A lysine on one of the target's strands stood out at this site, holding a positive charge right beside an exposed isoleucine and leucine. The target was a T9SS type A sorting domain-containing protein from a Balneolaceae bacterium, possibly a single domain of it, and the binder was a nanobody, numbered here sequentially along its chain. All structures were computed, and every effect on binding reflects how a predicted interface was rated, with nothing measured.

Target sequence: MLKFSAGGEFLYAATQGEGVFRYQLREVVTTSTEPSLDVPKQIRLNQNYPNPFNPSTVIRYSLAQAAMVQLEVFDTSGRKVATLVHRHKAAGEHTVTFDASKLSSGIYLYKLNANGHQISRKMTLVK

Starting nanobody: QVQLQESGGGLVQAGGSLRLSCAASGNISSLLFMGWYRQAPGKEREFVAAIFDDGETDYADSVKGRFTISRDNAKNTVYLQMNSLKPEDTAVYYCASEFLRYWGQGTQVTVSS

The two are predicted to dock like this:
């Protein structure tokens, strides 16, 4: 597990199937304490693409710091129909594919929980 | 914390109409959706209708064409217009926010034949 720090070291993780990030040693200019393009400023959950979708879609999310992540899908009855992510993830951008081939057309909700934050969005399955 | 208050229930003859209201209080300005659920005696609570923050709606098959959900953002209130009521629509109707996190206390709807 690697952490990004503005203080002068850094890091890189090659993960199973995930992107590889490299932070060289501390940017010679710690003036990059402004958010960089490679490290998200805050947790974010993007709208799925494509939407509407059939039967697969991609969900992007980002983490400002490493966290235990839960990304779950629910129907409008409140039933959980899928768990897409339930594991520790590094800071940075992530993607996951949702395959809804066994579900009926309709509106579904997906919810990201990480670091005490919860973000939700809806997506539309059209078969 | 969010508090939800249902109103508008009552006794109505089959074929009649009722309009339910769900007024929300507290800080709910960013809720993804609001919805109606119902529970008849001896049965599990079931989904009836939902309206999302973008205005999209969804309905249970049993109420499509008879019920209409709508929203008044200025009043922070969601409505359920119930037409062509049947005895099987008899239930306590609850409004709820996304993922069933906040619930109202329920309003009784009784449809006599």
């Amino acid at each position: 597990m690697l952490k990004f720090s503005a203080g002068g070291e850094f890091l890189y993780a090659a993960t199973q199937g995930e992107g590889v990030f490299r932070y060289q040693l501390r940017e010679v200019v710690t003036t990059s304490t402004e958010p960089s393009l490679d490290v998200p400023k805050q947790i974010r959950l993007n709208q799925n693409y494509p939407n509407p979708f059939n039967p697969s879609t991609v969900i992007r999310y980002s983490l400002a710091q490493a966290a235990m992540v839960q990304l779950e899908v629910f129907d409008t009855s409140g039933r959980k129909v899928a768990t897409l992510v339930h594991r520790h993830k590094a800071a940075g951008e992530h993607t996951v594919t949702f395959d809804a081939s066994k579900l009926s057309s309709g509106i579904y909700l997906y919810k990201l929980n990480a670091n005490g934050h919860q973000i939700s969005r809806k997506m539309t399955l059209v078969k | 914390q969010v508090q939800l208050q249902e109103s508008g229930g009552g006794l109505v003859q089959a074929g009649g109409s009722l309009r339910l209201s769900c007024a929300a209080s507290g800080n709910i300005s960013s809720l993804l959706f609001m919805g109606w659920y119902r529970q008849a005696p001896g049965k599990e609570r079931e989904f009836v209708a939902a309206i999302f923050d973008d205005g999209e709606t969804d309905y249970a098959d049993s109420v499509k064409g008879r019920f209409t959900i709508s929203r008044d953002n200025a009043k922070n209130t969601v409505y359920l217009q119930m037409n062509s009521l049947k005895p099987e629509d008899t239930a306590v109707y609850y409004c709820a926010s996304e993922f069933l996190r906040y619930w109202g206390q329920g309003t009784q709807v009784t449809v006599s034949s």

In the starting model, the nanobody's CDR2 residues Asp54 and Glu56 formed salt bridges with that lysine, the target's Lys122. Phe52, Glu56 and Asp58 lay against the target's Ile107, while Leu32, Phe33, Phe52 and Phe99 surrounded its Leu109. The framework residues Tyr37 and Phe47, with Leu100 of CDR3, met a target loop running from Thr76 to Gly78. Each mutant was built from and compared with the parent, meaning the best design up to that point.

## Mutant 1: E56I

E56I was predicted to be harmful. The nanobody's Glu56 had done two jobs, resting against the target's Ile107 and pairing with its Lys122. Isoleucine could in principle supply the nonpolar contact but not the charge, and the mutant could not be placed reliably on the target. The lost salt bridge was the likely cost.

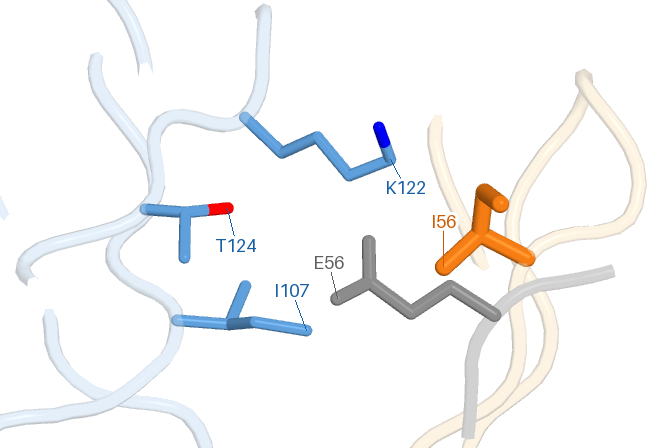
E56I near the target's Ile107, Lys122 and Thr124, with the old side chain in gray, the new one in orange and target residues in blue. Only one of the repeated predictions is pictured each time, with dashes for its possible hydrogen bonds; the description keeps to bonds found in a majority of the models.

## Mutant 2: L32P

L32P scored far below the parent. Leu32, in CDR1, had lain against the target's Leu109 and Arg121, and with proline there the binding mode became uncertain. Proline has less reach than leucine and restricts the backbone, so it may have both removed a nonpolar contact and bent the loop.

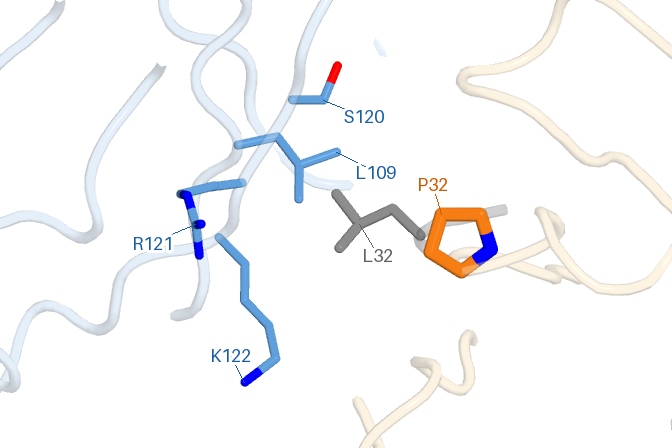
L32P laid onto the parent's pose, beside the target's Leu109, Ser120, Arg121 and Lys122.

## Mutant 3: D58E

Lengthening an acidic side chain with D58E was computed to be unfavorable. The nanobody's Asp58 had sat against the target's Ile107, whereas the glutamate version gave no dependable complex. The charge was unchanged, which suggested that the extra length fitted poorly beside the isoleucine.

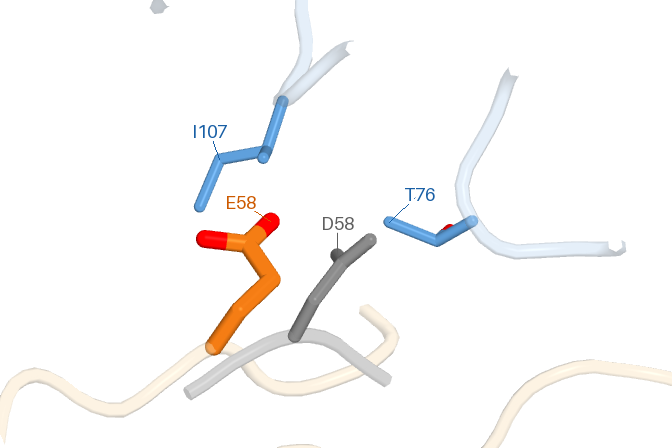
D58E with the target's Thr76 and Ile107.

## Mutant 4: D54N

D54N was predicted to weaken binding sharply. Asparagine is nearly the same shape as aspartate but is neutral, so it could not reproduce the salt bridge from Asp54 to the target's Lys122. No trustworthy arrangement of the two proteins emerged. So large an effect from so small a change pointed to the charge itself.

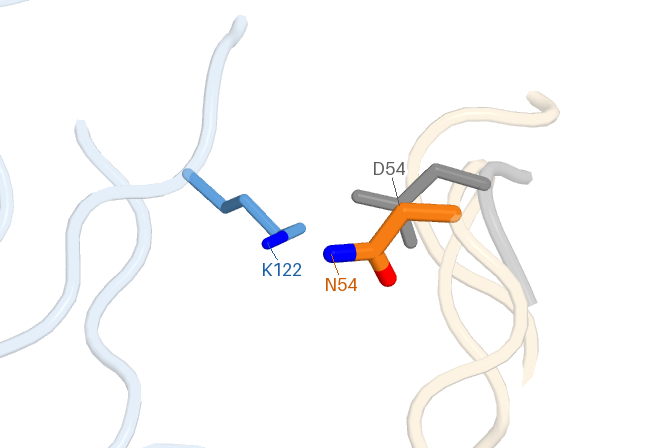
D54N with the target's Lys122.

## Mutant 5: R101E

The charge reversal R101E, in CDR3, was predicted to be harmless but no help, and the parent was kept. Arg101 had only grazed the target's Gln118, and glutamate brushed both Gln118 and Lys111. An acid near a lysine might have been expected to pay off, but no salt bridge formed.

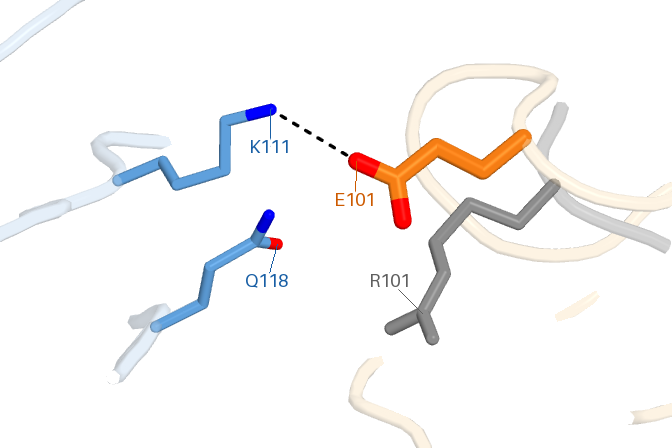
R101E with the target's Lys111 and Gln118.

## Mutant 6: F52D and R101M

Together, F52D and R101M scored far below the parent, and the mutant had no convincing fit to the target. The nanobody's Phe52 had spanned the target's Ile107, Leu109 and Lys122, while Arg101 had been marginal. Putting a small charged group on that largely nonpolar patch was the more plausible cause, although the replacements were not tested apart.

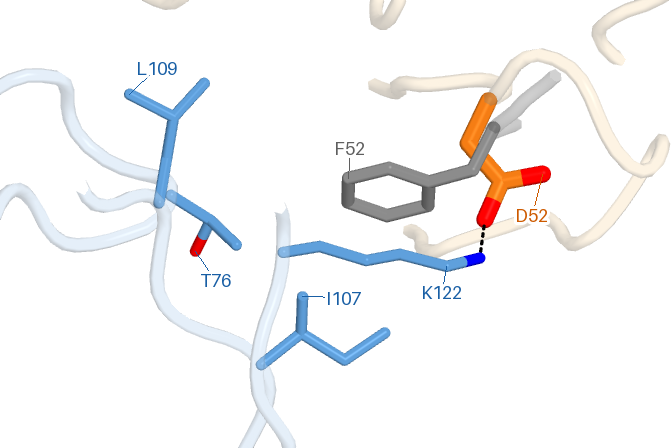
F52D with the target's Thr76, Ile107, Leu109 and Lys122.

## Mutant 7: D54F and R101F

The pair D54F and R101F was computed to be strongly unfavorable. Phenylalanine at 54 removed an acidic partner of the target's Lys122, and phenylalanine at 101 replaced a faint contact with its Gln118. Where this mutant would sit remained unclear. Since D54N alone had been very damaging, the lost charge could have been enough, and little could be learned about position 101.

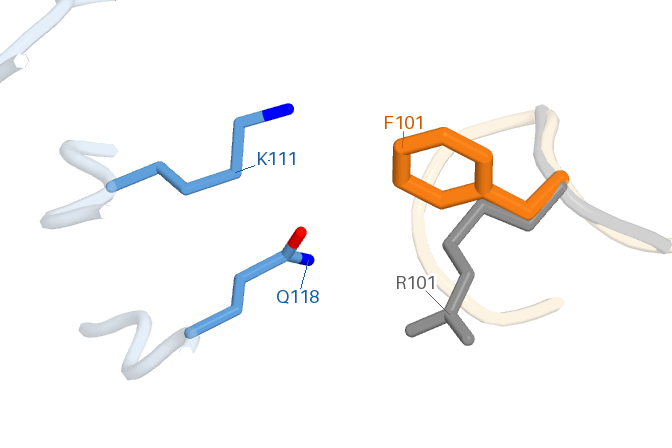
R101F laid onto the parent's pose, beside the target's Lys111 and Gln118.

## Mutant 8: R101Y

R101Y was predicted to strengthen binding, and this mutant became the parent. Where arginine had merely skimmed the target's Gln118, tyrosine rested against it and hydrogen-bonded to both Gln118 and Lys111. The nanobody's Tyr37 also gained a contact with the target's Ser77. A rigid ring tipped with a hydroxyl seemed to suit this polar edge, offering a packing surface and a hydrogen-bonding group in one side chain.

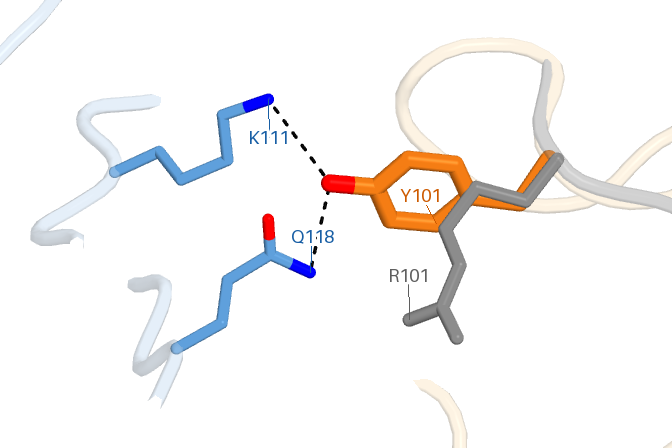
R101Y with the target's Lys111 and Gln118.

## Mutant 9: F33Y

F33Y, in CDR1, was predicted to be very harmful. Phe33 had leaned on the target's Leu109, and adding a hydroxyl to its ring left the complex poorly defined. There may have been no room for the longer side chain, or no partner for a polar group so close to the leucine.

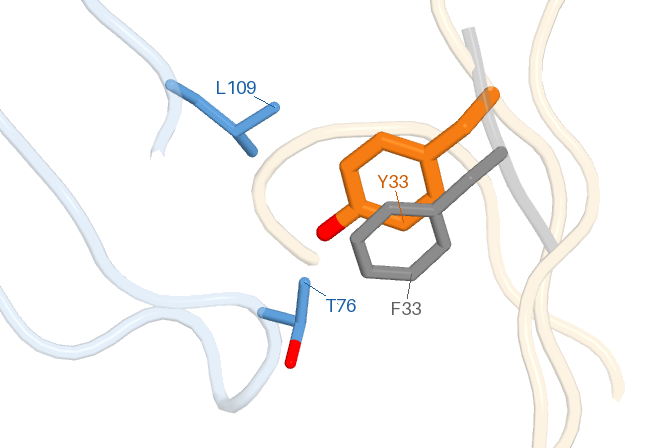
F33Y with the target's Thr76 and Leu109.

## Mutant 10: F33M

F33M scored far above the parent and took its place, with Tyr101 retained. The contacts did not explain the gain, since methionine touched the target's Thr76 and Leu109 only lightly, where phenylalanine had sat firmly against Leu109. One reading, consistent with F33Y, was that the spot was cramped and a slimmer, flexible side chain let its neighbors settle.

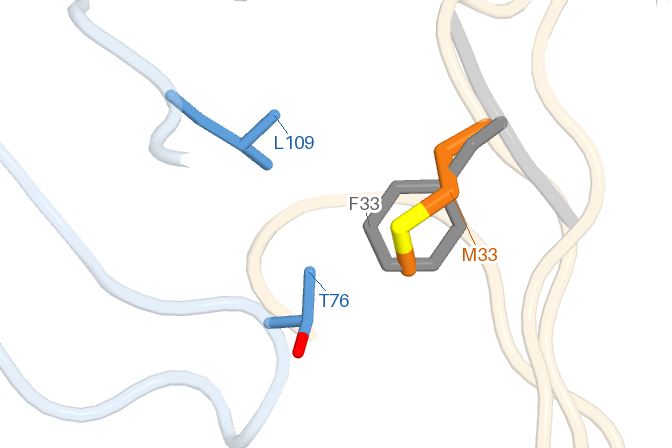
F33M with the target's Thr76 and Leu109.

## Mutant 11: F52L

F52L was computed to be highly unfavorable. Leucine still reached the target's Ile107 and Lys122 but lost the contact that Phe52 had made with Leu109. The nanobody moved on the target, and its Met33 came to rest against Thr76. Being nonpolar was apparently not enough here, as the broad phenyl ring had covered a span that leucine did not.

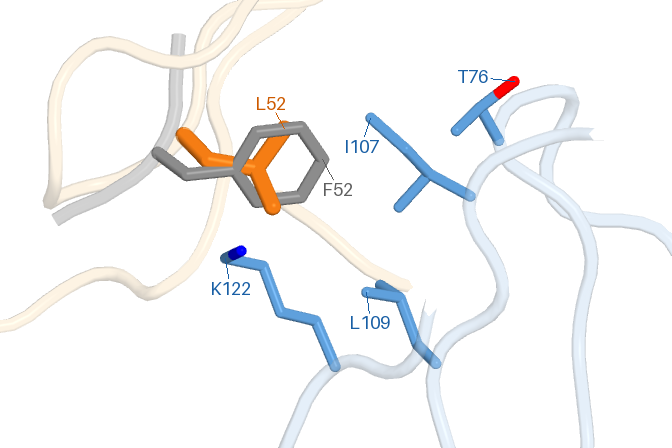
F52L with the target's Thr76, Ile107, Leu109 and Lys122.

## Mutant 12: D54H

Binding was predicted to weaken greatly with D54H. Histidine made a hydrogen bond to the target's Lys122 in place of the salt bridge, and the nanobody's Asp53 picked up an ionic contact with that lysine. Meanwhile its Glu56 and Asp58 both came away from the target's Ile107. This suggested that Asp54 helped position CDR2 as well as supplying charge, a job that a neighboring acid could not take over.

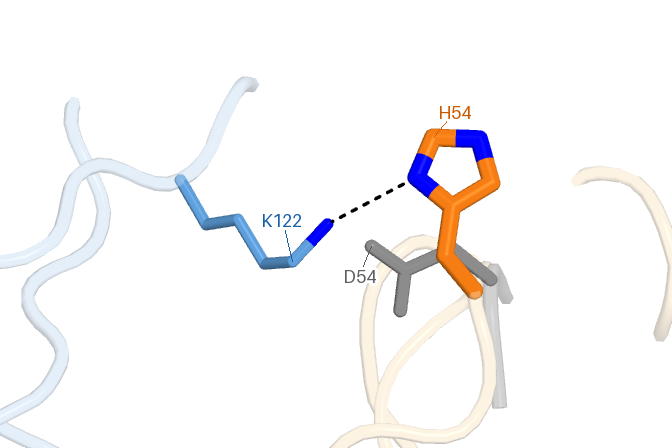
D54H with the target's Lys122.

## Mutant 13: L32D

L32D fell far below the parent in score. In this parent, Leu32 had fitted against the target's Leu109, Ser120 and Arg121, but the aspartate mutant found no well-supported position. The nearby arginine did not rescue the acid. Taken with L32P, this implied that the spot called for nonpolar bulk more than for an opposite charge.

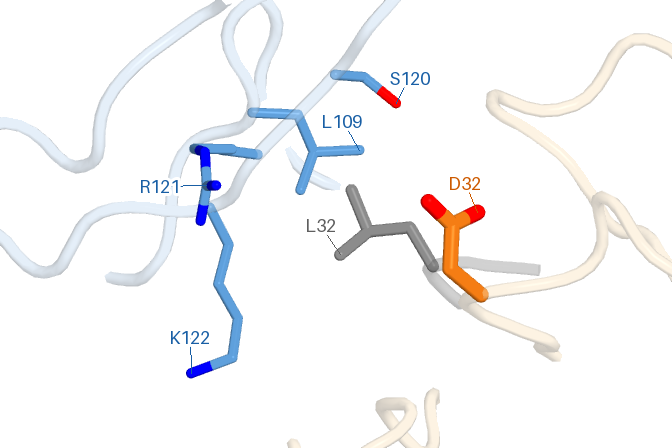
L32D laid onto the parent's pose, beside the target's Leu109, Ser120, Arg121 and Lys122.

## Mutant 14: E98S

E98S, in CDR3, was computed to be neutral, and it was not carried forward. Glu98 had made only a glancing contact with the target's Leu109, and serine made no consistent contact at all. Neither the glutamate's charge nor its length appeared essential to the interface.

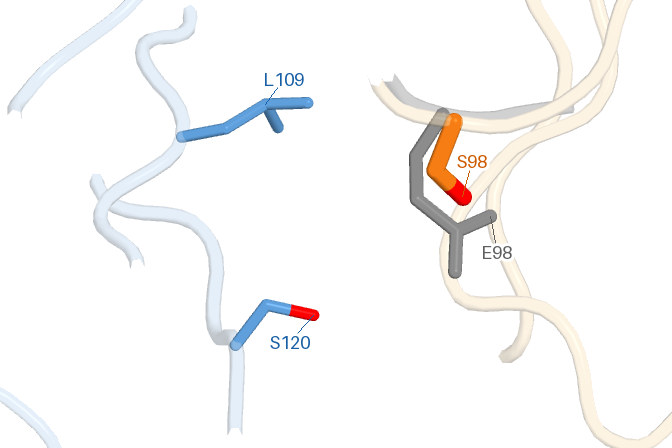
E98S with the target's Leu109 and Ser120.

## Mutant 15: D58Y

D58Y was predicted to be severely harmful. Tyrosine kept the contact with the target's Ile107 and added one with Lys122, but the nanobody sat differently. Its Phe52 lost Ile107 and Leu109, its Glu56 lost Ile107, and its Phe99 gained contacts with the target's Asp75 and Thr76. The large ring seemed to win its own contacts by displacing more valuable ones, in line with the poor showing of the longer glutamate.

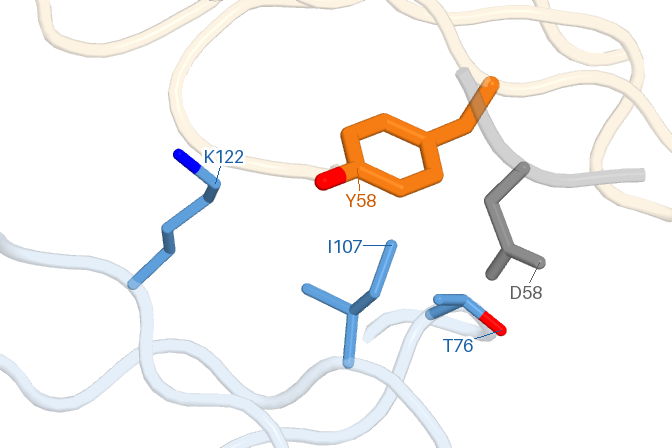
D58Y with the target's Thr76, Ile107 and Lys122.

## Mutant 16: F52W

With F52W, the design scored far below the parent. The fit of Phe52 across the target's Ile107, Leu109 and Lys122 gave way to a complex that could not be modelled with any certainty. The indole was probably too large. Leucine had also fared badly, so this position appeared sensitive to size and shape in both directions.

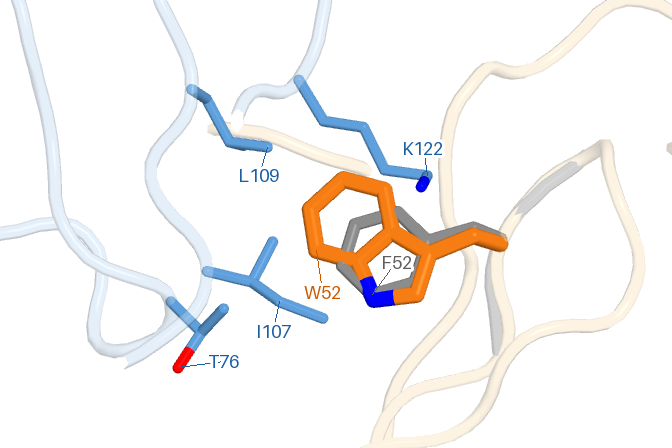
F52W laid onto the parent's pose, beside the target's Thr76, Ile107, Leu109 and Lys122.

## Mutant 17: L100S and Y101W

Combining L100S with Y101W was computed to be unfavorable. In CDR3, serine gave up the light touch of Leu100 on the target's Ser77. Tryptophan lay against the target's Ser77 and Gly78, abandoning the hydrogen bonds that Tyr101 had made to Lys111 and Gln118. New contacts from the nanobody's Met33 to Leu109 and from its Glu56 to Lys122 did not make up the difference. The lost hydrogen bonds were a plausible cause, but the share of each replacement was unknown.

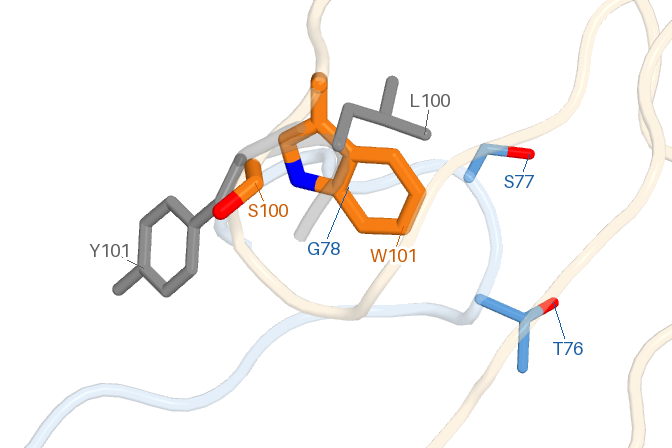
Y101W and L100S, with the old binder laid onto the new pose, beside the target's Thr76, Ser77 and Gly78.

## Mutant 18: L31F and D58T

L31F and D58T together were predicted to be helpful, and both passed into the new parent. Position 31, in CDR1, had no lasting contact with the target as either leucine or phenylalanine. Threonine at 58 lay against the target's Ile107, as aspartate had. A compact, uncharged side chain with a methyl group could suit an isoleucine neighbor better, but an indirect effect of Phe31 was also possible, and neither replacement was tested alone.

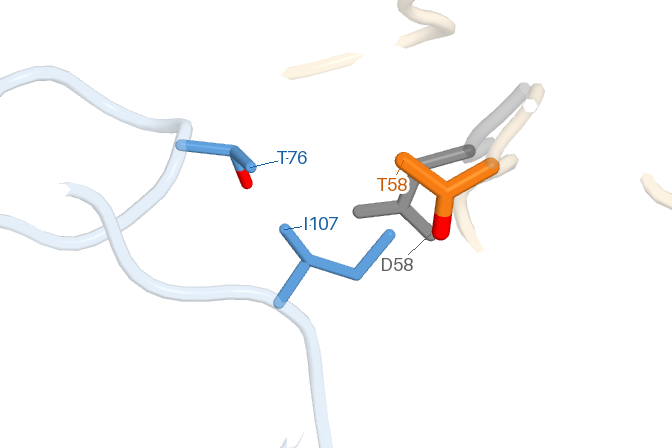
D58T with the target's Thr76 and Ile107.

## Mutant 19: E98D

E98D was predicted to weaken binding and was not kept. The shorter acid lost the faint contact between Glu98 and the target's Leu109. That loss did not explain the result, because serine had lost the same contact without penalty. A carboxylate held closer to the backbone may have disturbed CDR3.

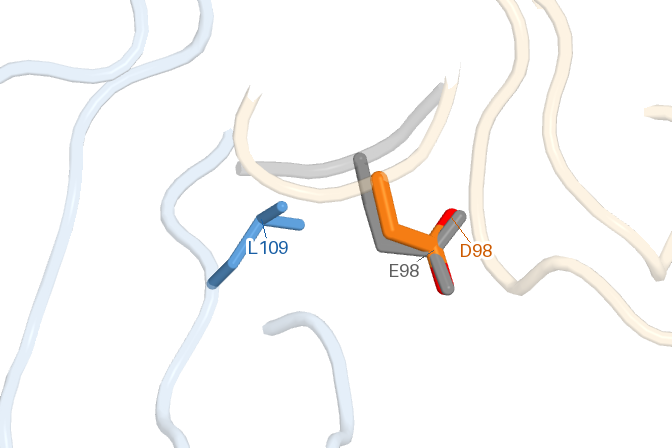
E98D with the target's Leu109.

## The resulting design

The best design was mutant 18, which carried L31F, F33M, D58T and R101Y. It scored far above the starting nanobody, and its interface was predicted with confidence.

Final nanobody: QVQLQESGGGLVQAGGSLRLSCAASGNISSFLMMGWYRQAPGKEREFVAAIFDDGETTYADSVKGRFTISRDNAKNTVYLQMNSLKPEDTAVYYCASEFLYYWGQGTQVTVSS

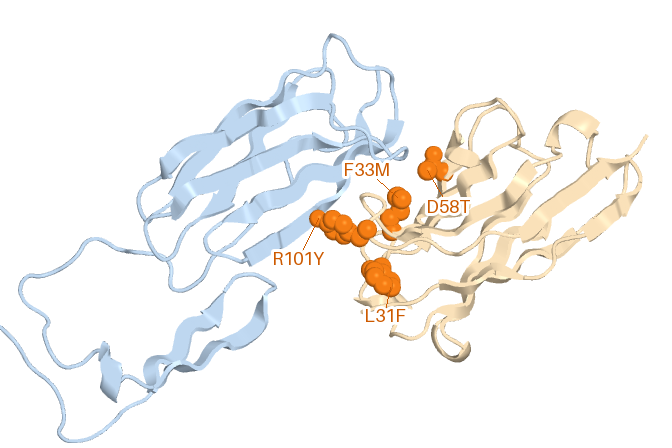
The whole final complex, with the target in pale blue, the nanobody in pale orange and the side chains that differ from the start as orange spheres.

## What the predictions favored

The predictions favored a closely fitted nonpolar cover for the target's Ile107 and Leu109, flanked by acids for its Lys122. On the nanobody, that meant phenylalanine at 52, leucine at 32, aspartate at 54 and glutamate at 56. Tyrosine at 101 added hydrogen bonds to the target's Lys111 and Gln118. Methionine was preferred to an aromatic ring at 33, and position 58 did best with a short side chain, though threonine's advantage was seen only alongside Phe31.

Other contacts were part of the final interface but were never varied. The nanobody's Phe99 lay against the target's Phe74, Leu109, Lys111 and Ser120, its Tyr37 hydrogen-bonded to the backbone of Thr76 and touched Ser77, and its Phe47 rested on Thr76. Leu100, changed only as part of a pair, met the target's Gly78.

The changes to avoid, by these predictions, were removing the charge at 54 or 56, making 52 smaller or larger, putting proline or aspartate at 32, adding bulk at 33 or 58, and placing aspartate at 98. Above all, the modelled site favored keeping CDR2 seated over Ile107, Leu109 and Lys122, and new contacts gained at the expense of that fit did not pay.